The target was a bacterial DsrE family protein: MKKVAIFVHAGENELGRAVHGLLYAQEIHEAGGEVKLIFDGQGTLWIPRFEDPSHPMNPLYKKVKDLGVIEACEYCAGAFGAKEDIQKASIASVNEYEGHASIAKLISEDYQIITL

The starting binder was a nanobody, numbered sequentially along its chain: ELQLVESGGGLVQAGGSLTVSCAASGRTSGIFVMGWSRQAPGKERELVAGILNSGYTAYADTVKGRFTISRDNAKNTLYLQMNSLKPEDTAMYYCAAAYDDPNEPEKVYWGQGTQVTVSG

Predicted structure:
Amino acid sequence: MKKVAIFVHAGENELGRAVHGLLYAQEIHEAGGEVKLIFDGQGTLWIPRFEDPSHPMNPLYKKVKDLGVIEACEYCAGAFGAKEDIQKASIASVNEYEGHASIAKLISEDYQIITL
Amino acid sequence: ELQLVESGGGLVQAGGSLTVSCAASGRTSGIFVMGWSRQAPGKERELVAGILNSGYTAYADTVKGRFTISRDNAKNTLYLQMNSLKPEDTAMYYCAAAYDDPNEPEKVYWGQGTQVTVSG
């Protein structure tokens, strides 16, 4: 079984990179893989954008969200002002290394890392 | 500048079918995603279907199995085939599009909408 952690750092002008995070997570899950989709840095702002019911990618976002694989960096969510929105969306926050997701822990657990 | 114009709305009986269309003109190169949203009176706008430039589609649960989104790239036209219509599908239907452009922040472009009314 493959384990993959996908980090989304995509900025506000990088819709395609953010959407490919969703597509990769869905494909890996459908293939029977274990996946985490982690919104990190300024990428945490994609959660409130995709949560908007009028956003064109909202249907794909909700499909991936329902898999239970989406997480957000707690420190970065606070820094970019997305913390309340992420909490309202019931997205898990991670803070395992200095308030961030721990990449060393993921590597030690045999996750392959994709960064977007 | 990108312009989106919807057409094909109208009055239809419950259980019936209707196709709405969205013609894109102007800066049509580089459109990454298109979609249909709807807004009923007194409610927030909600996205019902989206389609990527690759052809990948996704639907809201409320319309899955009844609505089909499709795109004719040669005509720059987006379609929504609506079957088994219900009174709760009554809404103004808006076309939406977004680019994946490294030179500007993400922005959703909207049409003016086309009214769909489903009578009981």
């Amino acid at each position: 079984m493959k384990k993959v952690a996908i980090f989304v750092h995509a900025g506000e002008n990088e819709l395609g990179r953010a959407v490919h995070g969703l597509l990769y997570a869905q494909e890996i899950h459908e293939a029977g893989g274990e996946v985490k989709l982690i919104f990190d840095g300024q990428g945490t702002l994609w959660i409130p954008r995709f949560e908007d019911p009028s956003h064109p990618m909202n249907p794909l976002y909700k499909k991936v969200k329902d898999l239970g694989v989406i997480e957000a960096c707690e420190y970065c969510a606070g820094a970019f002002g997305a913390k309340e929105d992420i909490q309202k969306a019931s997205i898990a926050s991670v803070n395992e290394y200095e308030g961030h997701a721990s990449i060393a822990k993921l590597i030690s657990e045999d996750y392959q890392i994709i960064t977007l | 500048e990108l312009q989106l114009v919807e057409s094909g709305g109208g009055l239809v009986q419950a259980g019936g079918s209707l196709t709405v269309s969205c013609a894109a003109s102007g800066r049509t190169s580089g459109i990454f995603v298109m979609g249909w949203s709807r807004q009923a009176p007194g409610k927030e706008r909600e996205l019902v279907a989206g389609i990527l430039n690759s052809g990948y589609t996704a639907y809201a649960d409320t319309v899955k199995g009844r609505f089909t989104i499709s795109r004719d790239n040669a005509k720059n036209t987006l379609y929504l085939q609506m079957n088994s219509l219900k009174p709760e599908d009554t809404a103004m239907y808006y076309c939406a599009a977004a680019y994946d452009d490294p030179n500007e922040p993400e922005k959703v472009y909207w049409g003016q909408g086309t009214q769909v009314t489903v009578s009981g």

However plausible they seem, all structures and binding effects described here were computed, not measured.

Y56M/A58L/E104D was probably a large impairment relative to the starting design, the first baseline. In the binder's CDR2, Y56 had rested against target L23 and L60 and hydrogen-bonded to Q26, while A58 had met target P59 and L60. E104, in CDR3, had only grazed target N13. The variant could not be placed reliably on the target, and no single substitution could be blamed.

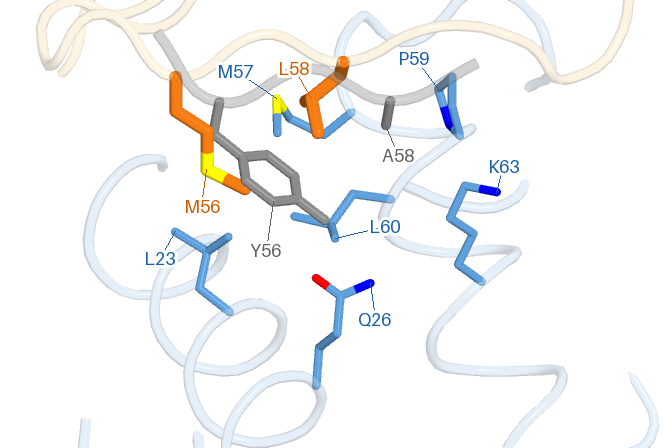
Y56M and A58L are shown with old side chains gray, new ones orange and target residues, including L23, Q26, P59 and L60, blue. These views use one predicted model apiece and draw its polar contacts as dashes; only those that persist from model to model count as bonds in the text.

The Y56V/D100R variant was predicted to bind far worse. In CDR3, D100 had hydrogen-bonded to the backbone of target L15 and G16, at the start of a helix. Exposed amides at such sites suit a short, negative side chain, so arginine was plausibly a mismatch, although shortening Y56 may also have hurt.

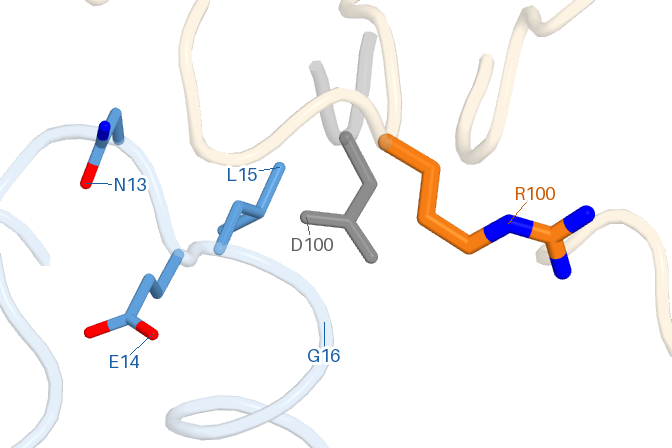
D100R is overlaid on the baseline pose near target N13, L15 and G16.

Modelling placed Y56W/D100Q far below the baseline, with no dependable binding geometry. Tryptophan removed the hydroxyl from the side chain facing target Q26, and glutamine removed the charge beside target L15 and G16. Either could have disturbed a polar contact.

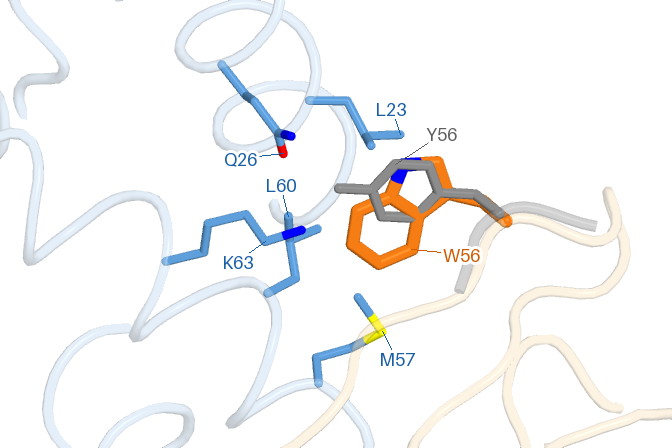
Y56W is shown beside target L23, Q26 and L60.

The predicted outcome for P105Y, compared with the baseline, was a large loss. This CDR3 proline had leaned on target E12, and the tyrosine's position was uncertain. Because proline restricts the backbone, it may have helped hold the loop in shape.

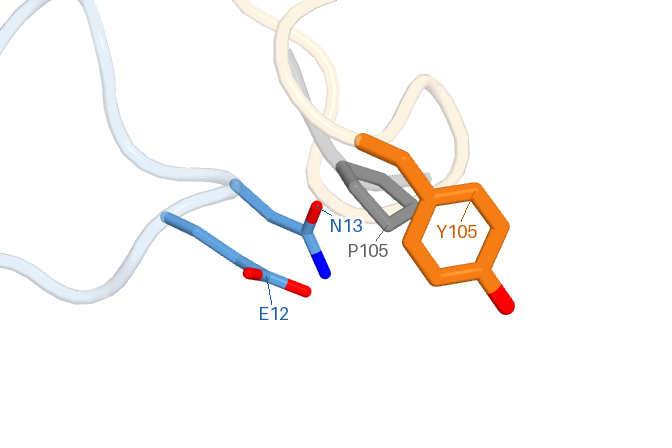
P105Y is shown beside target E12 and N13.

A58D/K107Y was a probable severe impairment. Aspartate put a charge where alanine had touched the nonpolar target P59 and L60, whereas K107 in CDR3 had made no lasting contact. The cost of burying a carboxylate was a reasonable explanation, but no trustworthy structure supported it.

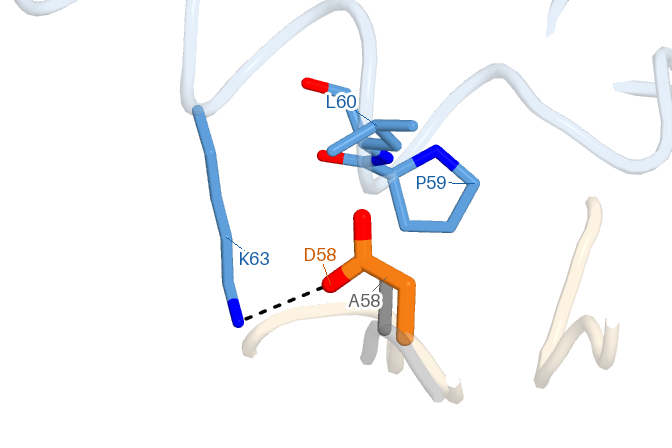
A58D is shown near target P59, L60 and K63.

The F32N/G50W/D100H variant was expected to bind much worse, and its placement was unresolved. It gave up both the D100 carboxylate and the CDR1 ring that had covered target L15, G16 and V19. It also added bulk at G50 in CDR2, which had lain just within reach of target P56 and P59.

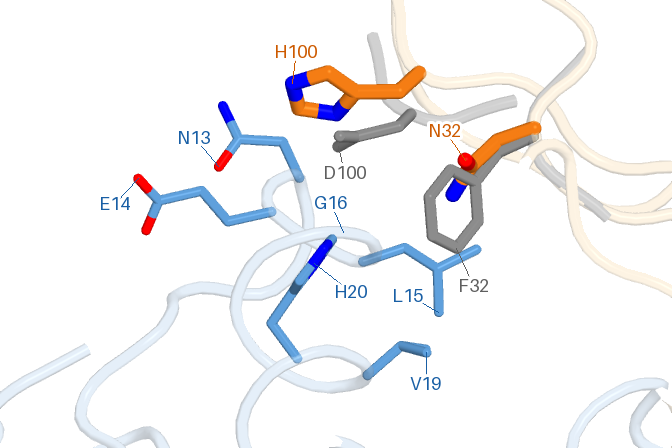
F32N and D100H are overlaid on the baseline pose near target L15, G16 and V19.

The calculation put F32S/Y59M far below the baseline, without a clear binding mode. Binder Y59, in CDR2, had only brushed target P59. Suspicion therefore fell more on serine, which seemed too small and polar to replace phenylalanine against target L15 and V19, though the two changes were not separated.

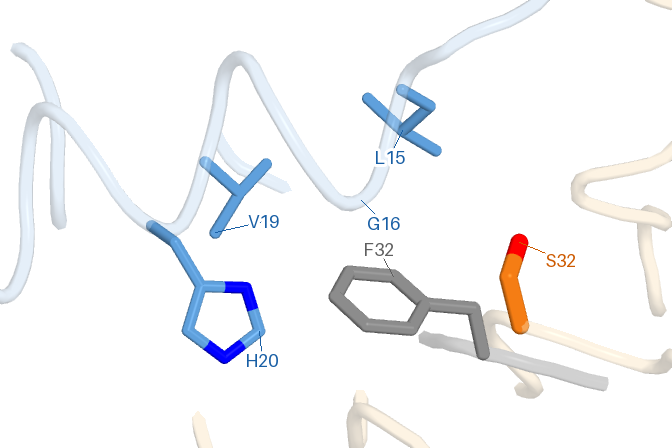
F32S is shown beside target L15, G16 and V19.

For G50L/Y59P, the computed outcome was a heavy loss. The faint original contacts with target P56 and P59 did not explain it, and no reliable complex emerged. Leucine may have crowded the interface, or proline may have distorted the binder's backbone.

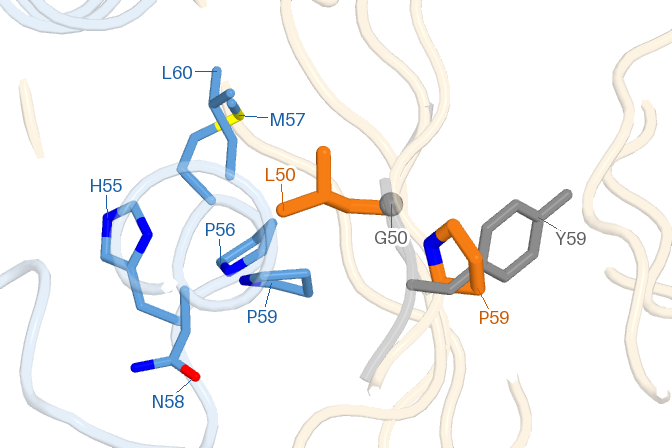
G50L and Y59P are overlaid on the baseline pose near target P56, M57 and P59.

Y56F/E104K was a probable impairment, though a less severe one. Phenylalanine kept the ring but lacked the hydroxyl for bonding to target Q26, and lysine reversed a charge near target N13. With the new contacts uncertain, either could have mattered.

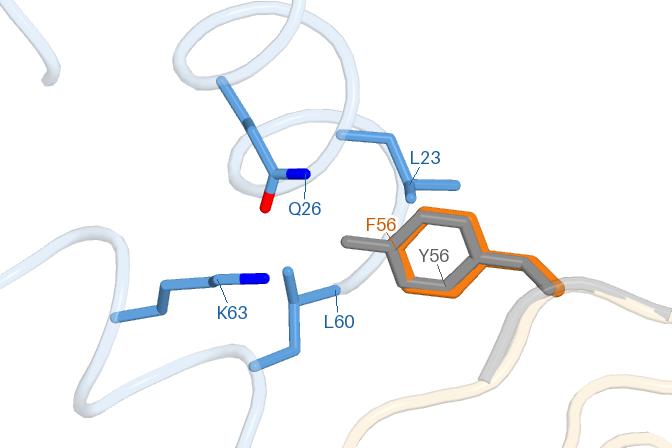
Y56F is shown beside target L23, Q26 and L60.

The V108I variant was predicted to bind better and became the baseline. Valine at this CDR3 position had touched only target P56, whereas isoleucine reached H55 as well. Binder E106 also gained packing against target H55. One extra carbon apparently filled spare room while preserving the branched, nonpolar character.

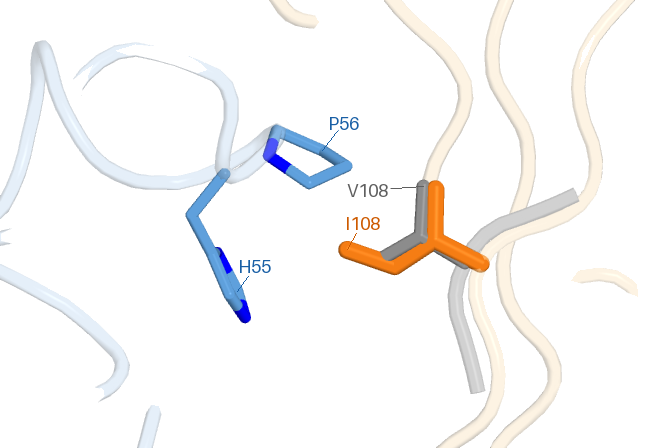
V108I is shown beside target H55 and P56.

Modelling ranked D101A far below the new baseline and left its orientation unsettled. This CDR3 aspartate had scarcely met target N13, so direct contacts did not account for the result. It may instead have supported the loop's conformation.

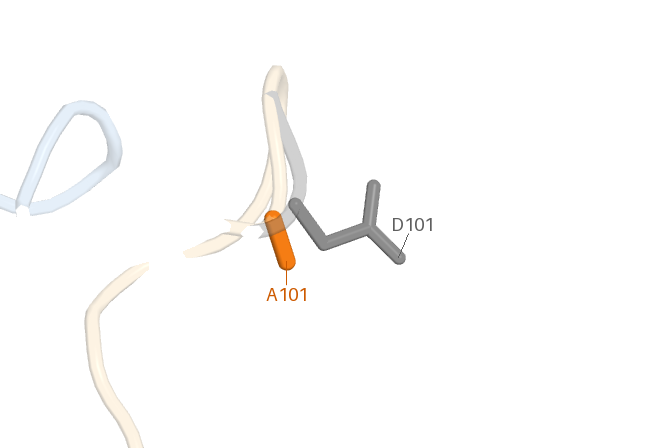
D101A is shown with no target residue close enough to draw.

The expected outcome for L52R/D101T/P102Q was a large loss, with no convincing fit. Arginine introduced a charge where L52, in CDR2, had nestled against target V19 and M57. The variant also replaced the sensitive D101 and its neighbor P102, whose backbone had hydrogen-bonded to target N13, leaving several possible causes.

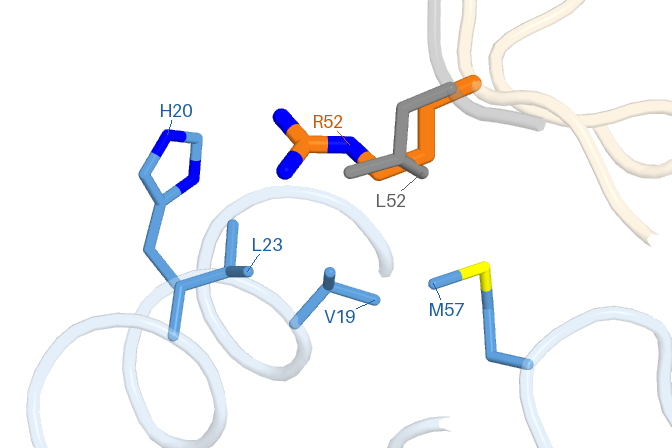
L52R is shown near target V19, L23 and M57.

Y56Q/A98M/E106N was a probable improvement, and all three substitutions were carried forward. In CDR3, A98 had hardly reached target L15, but methionine spanned L15, H55 and P56. Binder Q56 kept the hydrogen bond to target Q26 while giving up the tyrosine's packing. Also in CDR3, N106 hydrogen-bonded to target E12 but lost the glutamate's contacts with L15, W46 and H55. Methionine's flexible, nonpolar chain may have outweighed these losses, although its contribution was not isolated.

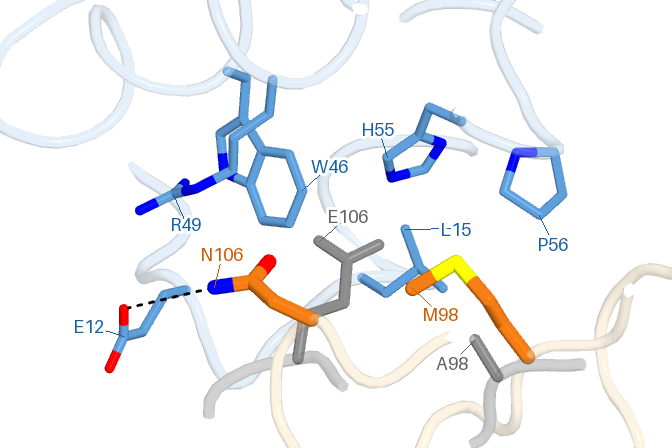
E106N and A98M are shown among target E12, L15, W46, H55 and P56.

The A58Y/N106E variant was predicted to bind better still and became the baseline. Tyrosine retained alanine's contacts with target P59 and L60, added M57, and hydrogen-bonded to the backbone of P56. The restored E106 exchanged asparagine's bond to target E12 for one to H55 and lay against W46 and R49. Both longer side chains appeared to fit this surface more fully, so either could have contributed.

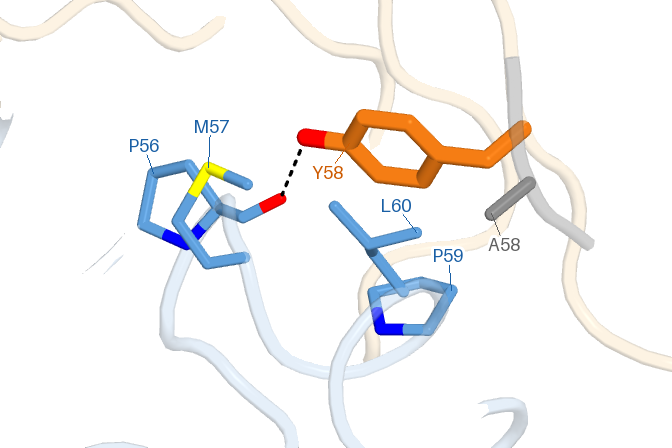
A58Y is shown beside target P56, M57, P59 and L60.

The calculation placed D100S/I108F far below that baseline and gave no firm geometry. Serine lacked the carboxylate that had engaged the backbone of target L15 and G16, while a rigid ring may have overfilled isoleucine's place against target P56.

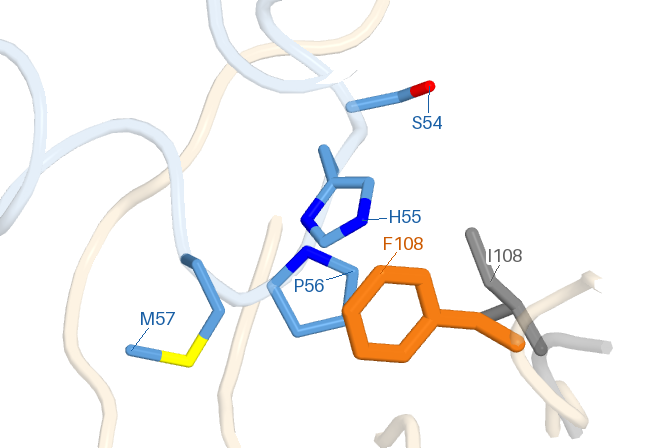
I108F is overlaid on the baseline pose near target H55 and P56.

The modelled outcome for D100Y/P102Q/I108Y was a steep loss, with the complex poorly defined. Binder P102 had by then only skimmed target N13. Plausible causes included losing its rigidity, losing aspartate's bonds to the target backbone, and forcing a bulky tyrosine against target P56.

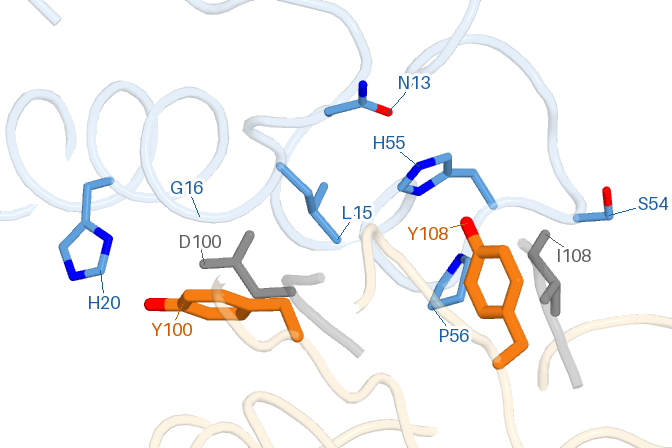
I108Y and D100Y are shown near target L15, G16, H55 and P56.

Y58T/E106D was probably a large impairment. Threonine still touched target P59 and L60 but lost M57 and the hydrogen bond to P56. Aspartate kept the bond to target H55 and formed a salt bridge with R49, yet no longer reached W46. The new charge pair apparently could not make up for what the shorter side chains surrendered.

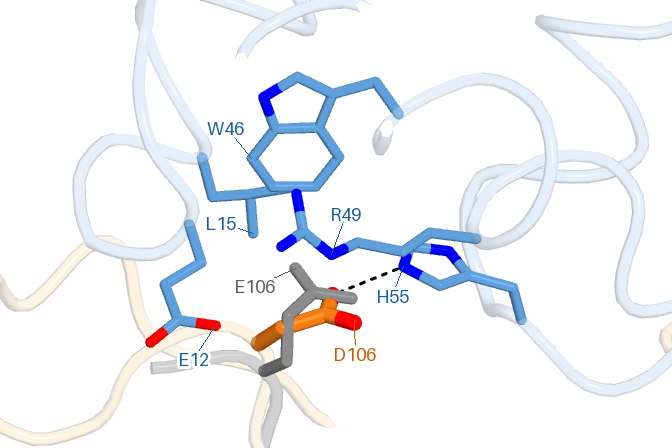
E106D is shown beside target W46, R49 and H55.

The F32V/I108T variant was expected to bind far worse and could not be positioned with confidence. Valine offered less surface than phenylalanine to target L15, G16 and V19, and threonine put a hydroxyl where isoleucine had met target P56. Both plausibly weakened nonpolar packing.

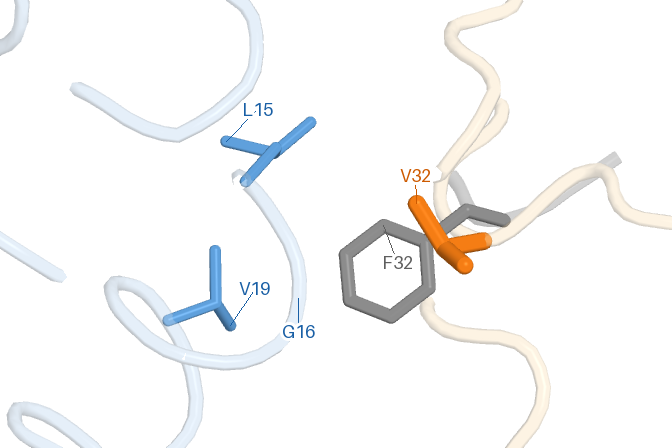
F32V is shown beside target L15, G16 and V19.

The best design, predicted to bind far better than the start, carried Y56Q/A58Y/A98M/V108I: ELQLVESGGGLVQAGGSLTVSCAASGRTSGIFVMGWSRQAPGKERELVAGILNSGQTYYADTVKGRFTISRDNAKNTLYLQMNSLKPEDTAMYYCAAMYDDPNEPEKIYWGQGTQVTVSG

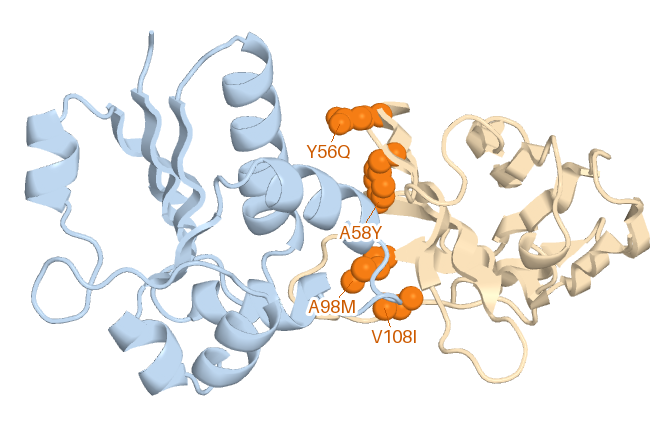
The final complex is shown with the target pale blue, the binder pale orange and the side chains that differ from the start as orange spheres.

Overall, the predictions favored a binder that covered two largely nonpolar target patches, one around L15, V19 and L23 and the other around P56, M57, P59 and L60. That coverage came from aromatic side chains at binder positions 32 and 58, a flexible methionine at 98, and branched aliphatic residues at 33, 52 and 108, with isoleucine preferred to valine at 108. Framework L47, never varied, added packing and a backbone hydrogen bond to target P53.

The favored polar residues each had a particular partner: binder D100 met the target backbone at L15 and G16, Q56 met target Q26, and E106 reached target H55 and W46. The predictions argued against disturbing binder D101 or P105, despite their modest contacts. On the less direct evidence of combined substitutions, they also disfavored shrinking F32, replacing D100, enlarging G50, placing charge at 52 or 58, and putting an aromatic or polar side chain at 108.